# Designing a minibinder for an alphaproteobacterial metal-binding protein

The target was a metal-binding protein from Alphaproteobacteria: MGVILHVCTTCRAGQPLVEGEPCAGARMGAAIGALAVPEGVTIKPVECLSACKFGPTIALSGPDRWSYLYGPVTEDDAALILDYAAAFAATPDGIVPWRERPSLFRKNVIARLPAPETTT

The starting minibinder was: YDEYYLFLLEFIKEMFEDLKGFKDNYEMFIADAKDSMSKIGITLLSASIYKYNGKVTVYLSFRFKNYIYEAAFYLDEENNEAYYSFYRSEKVQ

All structures and binding effects described here were computed rather than measured, so however plausible, they remain predictions.

## The binder helices facing target W98

Trial 1 changed the binder's F to W at position 11, D to L at 18, D to Q at 32 and S to T at 36. The set was predicted to be severely damaging, and no reliable bound arrangement emerged. Binder D18 had formed a salt bridge with target R106, as had binder D32 with target R101 and R112. Removing those negative charges may have hurt, as may crowding target W98 at binder positions 11 and 36.

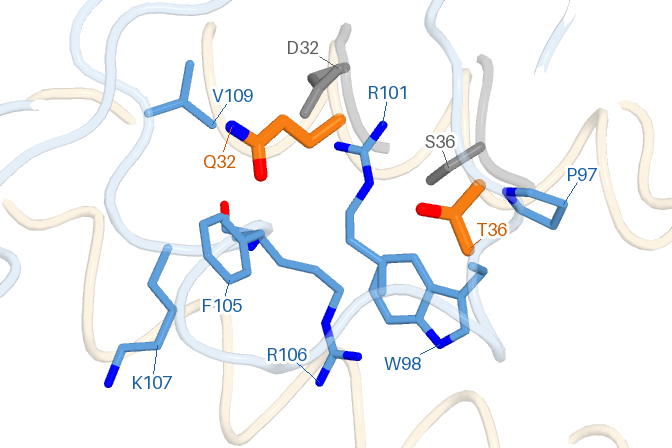
D to Q at 32 and S to T at 36 on the earlier pose (old side chains gray, new orange), with target residues including W98 and R101 in blue. Throughout, dashed lines are the polar contacts of just the one model drawn; the text goes by what most predictions agree on, which may be fewer bonds.

Trial 2 paired F to T at position 29 with A to G at 33, and the modelled interaction got much weaker. The original residues, both in helix 2, had rested against target R106 and W98, respectively. The variant could not be placed confidently, perhaps because smaller side chains left gaps or glycine loosened the helix.

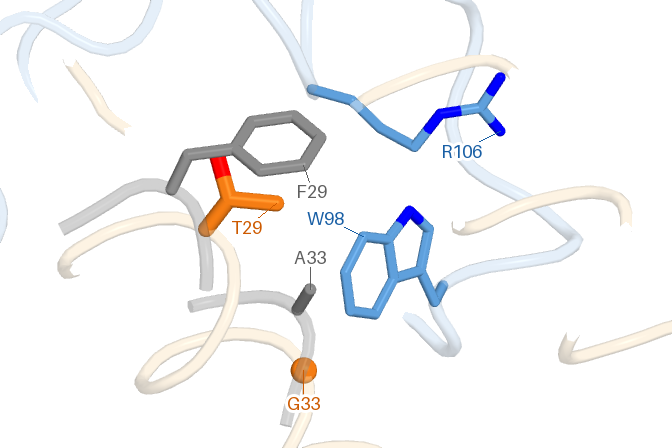
F to T at 29 and A to G at 33, with target W98 and R106.

In trial 3, F to I at position 22, F to W at 29, D to W at 35 and K to Q at 39 were together predicted to be highly damaging. The binder's placement became uncertain. Neutral replacements could not preserve the salt bridges from binder D35 to target R112 and binder K39 to target D93, which was one possible cause.

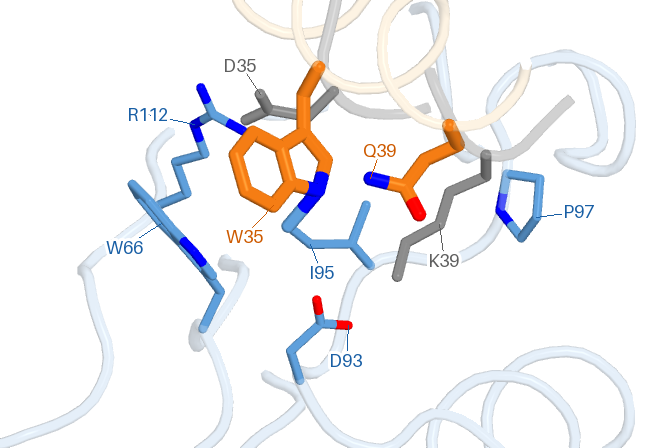
D to W at 35 and K to Q at 39, near target D93, I95 and R112.

Trial 4 made only A to M at position 33, and the modelled interaction weakened sharply, leaving no dependable pose. The alanine's methyl group had sat against target W98, where a long methionine probably lacked room.

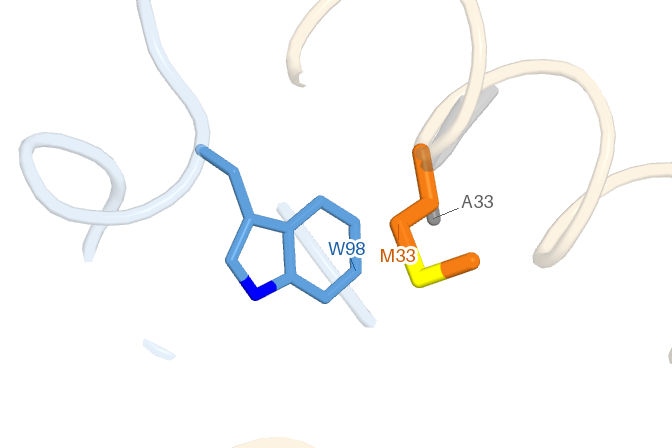
A to M at 33, beside target W98.

Trial 5, A to V at position 33 with S to Q at 36, was also predicted to be very damaging. Both original residues had touched target W98, and binder S36 had shared a backbone-to-backbone hydrogen bond with it. Extra bulk may have prevented that close approach, though there was no trustworthy pose to check.

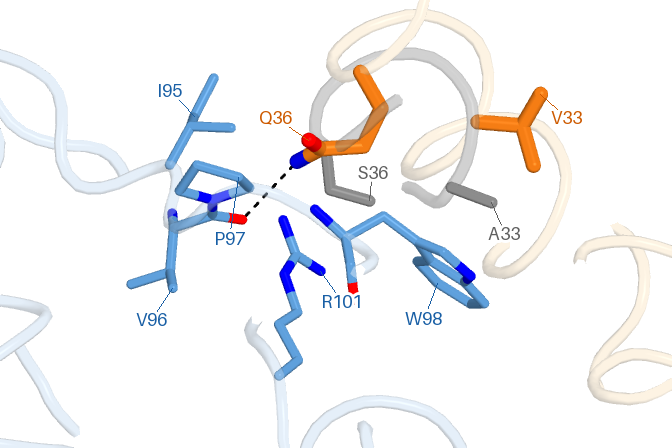
A to V at 33 and S to Q at 36, near target W98 and R101.

In trial 6, F to Y at position 29 was predicted to be tolerated, without a gain. Either aromatic ring lay against target R106, while binder I40 lost its contact with target W98 at no evident cost. The starting sequence remained the working design.

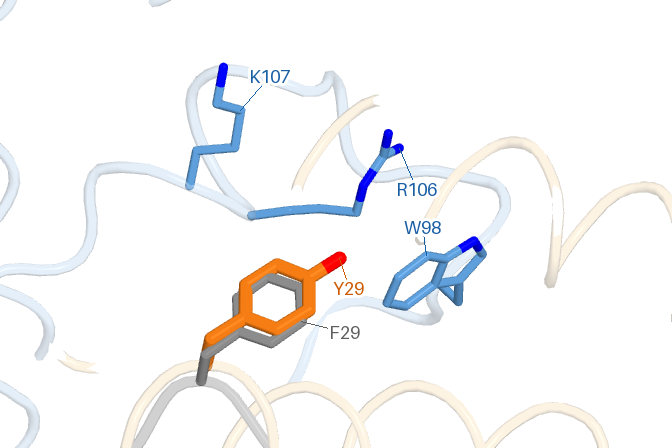
F to Y at 29, with target W98, R106 and K107.

## Binder helix 2, from position 32 to 40

Trial 7 changed D to F at position 32, which made the modelled interaction far weaker and the pose unreliable. The aspartate had hydrogen-bonded to target Y68 and paired with target R101 and R112. A bulky, uncharged ring could do neither, so it probably suited this polar site poorly.

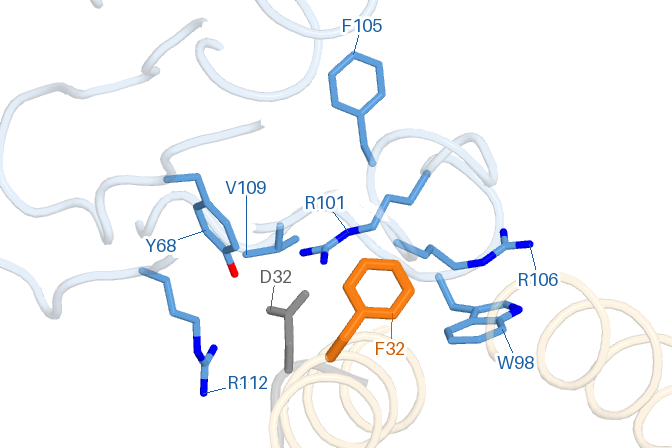
D to F at 32 on the earlier pose, with target Y68, R101 and R112.

Trial 8 combined E to F at position 14, D to E at 32, K to V at 39 and I to M at 40. It was predicted to be severely damaging and gave no convincing complex. Position 32 kept its charge on a longer side chain, but the groups that had bonded binder E14 to target W98 and binder K39 to target D93 were gone. No single substitution could be blamed.

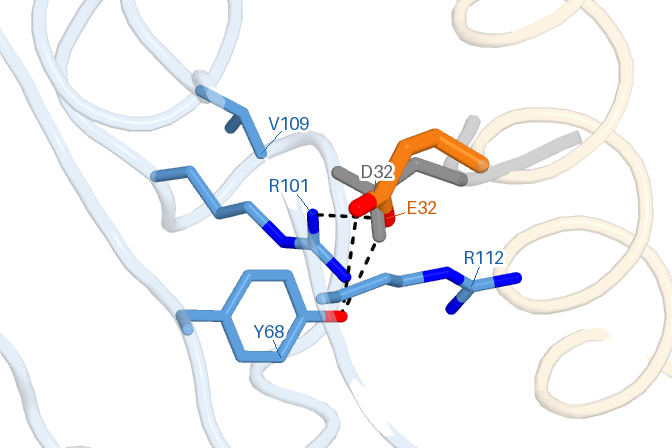
D to E at 32, with target Y68, R101 and R112.

With I to D at position 40 in trial 9, the modelled interaction got stronger. The isoleucine had leaned on target W98, whereas the aspartate hydrogen-bonded to the backbone of target W98 and R99 and packed against R99. A carboxylate can accept hydrogen bonds from backbone NH groups, which likely explained the gain. This became the working design.

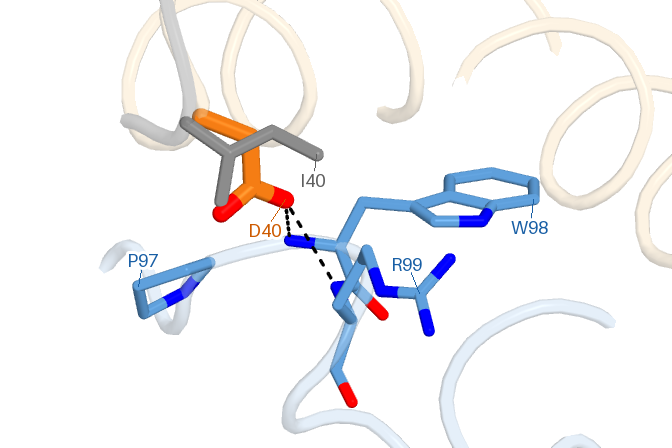
I to D at 40, beside target P97, W98 and R99.

## Around target R99, R106 and R112

Trial 10 introduced E to D at position 14, F to Y at 29, I to V at 42 and S to T at 85. The combination was predicted to be advantageous and was carried forward. Binder position 14 traded a hydrogen bond to target W98 for packing against W98 and R106, while binder D18 lost its hydrogen bond to target S103. Position 29 kept its partners, and positions 42 and 85 made no lasting target contact. These contacts did not clearly explain the improvement.

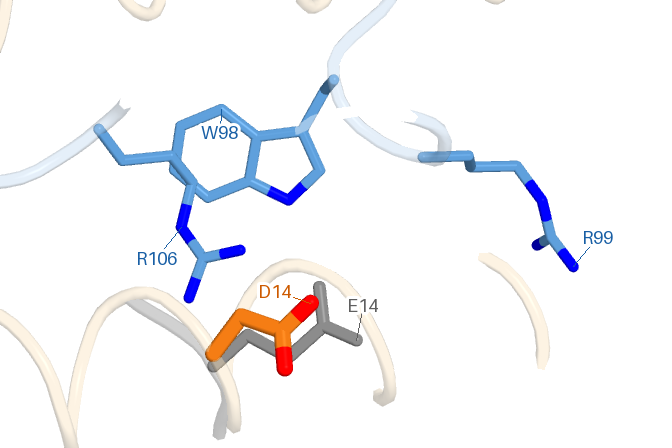
E to D at 14, with target W98, R99 and R106.

Trial 11, F to Y at position 7, left the modelled interaction about the same and was not kept. Both rings rested on target R99, so the hydroxyl seemed to add little. Elsewhere, binder Y29 lost contact with target W98.

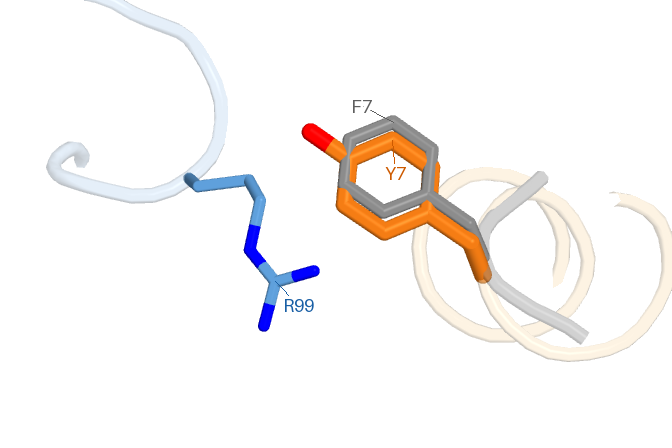
F to Y at 7, beside target R99.

Trial 12 changed Y to V at position 29, D to F at 32, M to W at 37 and K to M at 39. The modelled interaction became much weaker, with no credible pose. The set altered side chains touching target W98 and removed the charges paired with target R101, R112 and D93. Judging from trial 7, the substitution at 32 may have been enough.

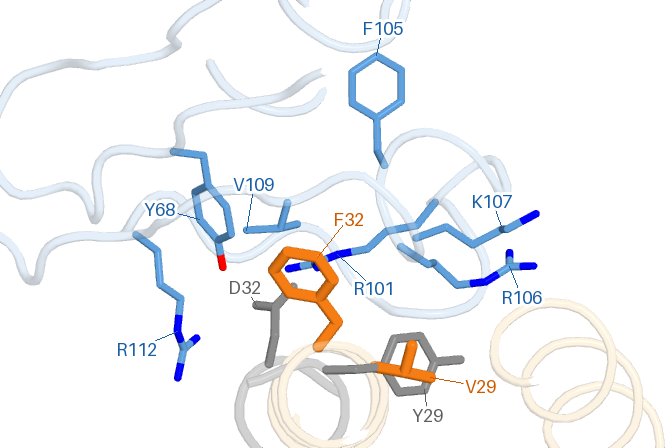
D to F at 32 and Y to V at 29 on the earlier pose, with target Y68, R106 and R112.

In trial 13, M to L at position 28 and L to I at 44 were jointly predicted to be advantageous, and both entered the working design. Binder position 28 still touched target V109 but exchanged I110 for R112, and the backbone of binder A31 gained a hydrogen bond to that arginine. A better fit there seemed plausible, although position 44, in a strand with no persistent target contact, could have helped indirectly.

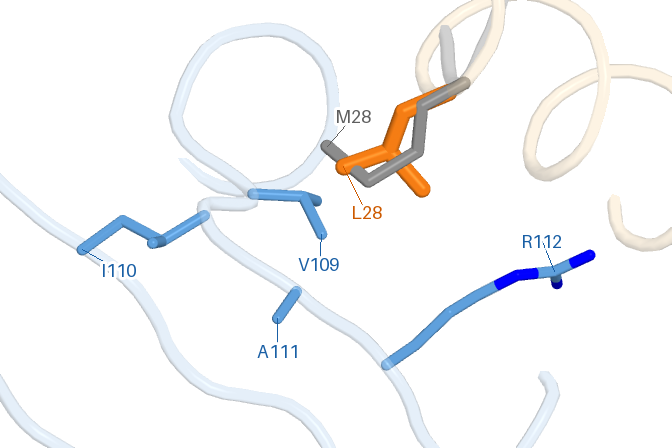
M to L at 28, with target V109, I110 and R112.

Trial 14 made A to R at position 31 and M to F at 37, and the modelled interaction got weaker. Binder R31 only grazed target R112, losing the backbone hydrogen bond, while binder F37 still met target W98. Binder D40 lost its hydrogen bonds to the target backbone. New contacts from helix 1, including a salt bridge between binder D14 and target R106, apparently did not compensate.

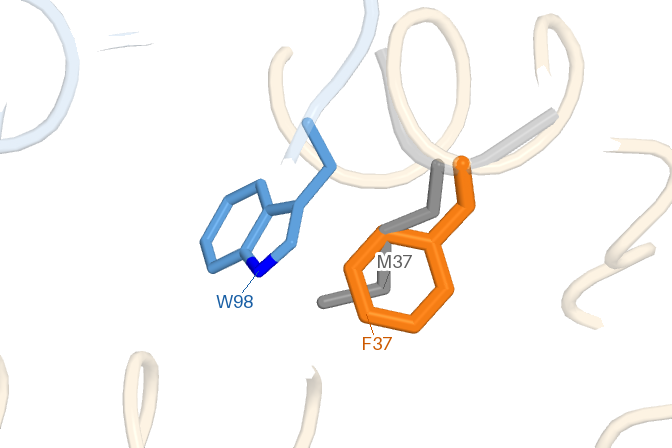
M to F at 37, beside target W98.

## Along target W98 and R99

Trial 15 joined F to Y at position 7 with M to L at 37. The pair was predicted to be tolerated but was not adopted. Leucine preserved the packing on target W98. Binder Y7 gained hydrogen bonds to target R99 while binder F11 lost contact with it, changes that may have cancelled out.

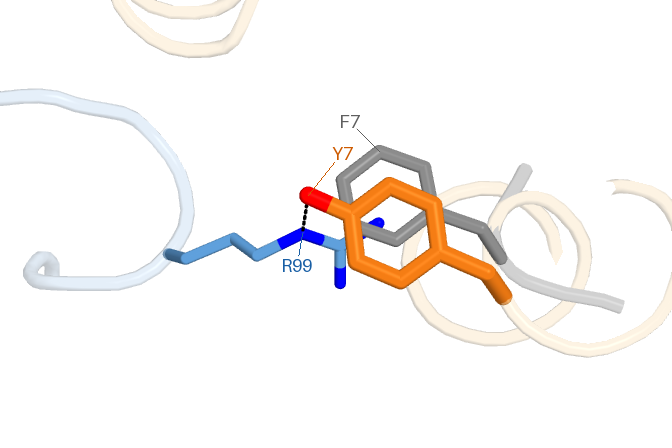
F to Y at 7, with target R99.

Trial 16 changed D to R at position 14, Y to F at 29, A to V at 33 and D to E at 40, and was predicted to be highly damaging. Binder R14 reached the backbone of target R99 but brought positive charge near target R106. Binder E40 kept the hydrogen bond to target R99's backbone but not to W98's. Binder V33 still touched target W98, while binder M15 no longer did, and binder A31 lost its bond to target R112. Repulsion and a disturbed fit may both have contributed.

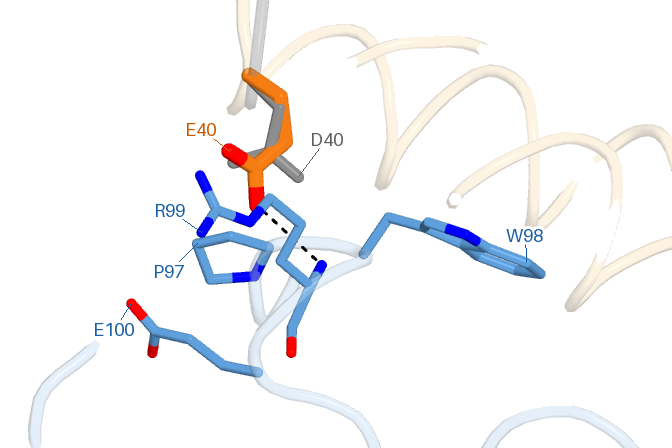
D to E at 40, with target P97, W98 and R99.

In trial 17, F to R at position 7 left the modelled interaction essentially unchanged and was not retained. Packing on target R99 gave way to neighbouring positive charges, suggesting that little depended on this contact.

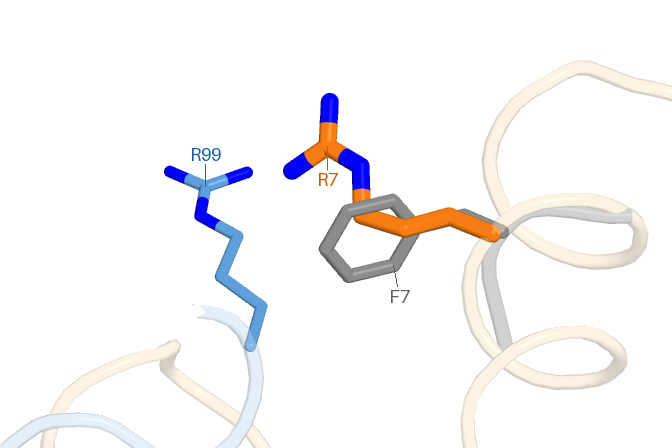
F to R at 7, beside target R99.

## The whole interface

The best design came from trial 13 and included the substitutions from trials 9 and 10. Its modelled interaction was far stronger than at the start, and its interface was predicted with confidence.

Its sequence was: YDEYYLFLLEFIKDMFEDLKGFKDNYELYIADAKDSMSKDGVTILSASIYKYNGKVTVYLSFRFKNYIYEAAFYLDEENNEAYYTFYRSEKVQ

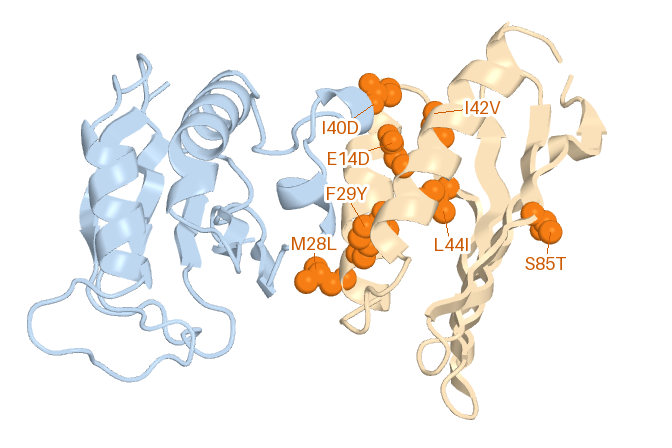
The final complex, with the target pale blue, the binder pale orange and side chains that differ from the start as orange spheres.

The predictions favored a binder that surrounded target W98 with hydrophobic side chains at positions 11, 15 and 37, an aromatic ring at 29, and small residues at 33 and 36. Around that core, they favored complementary charges: binder D18 for target R106, binder D32 for target R101 and R112, binder D35 for target R112, and binder K39 for target D93. Several of these preferences rested only on contacts or combined substitutions.

Aspartate at binder position 40, bonding to the target backbone, gave the only predicted gain traceable to one substitution. Binder D14 and L28 were favored as parts of sets, and position 7 was permissive. The predictions argued against a long side chain at 33, a hydrophobic ring at 32 and, less certainly, positive charge at 14 or the removal of existing salt bridges.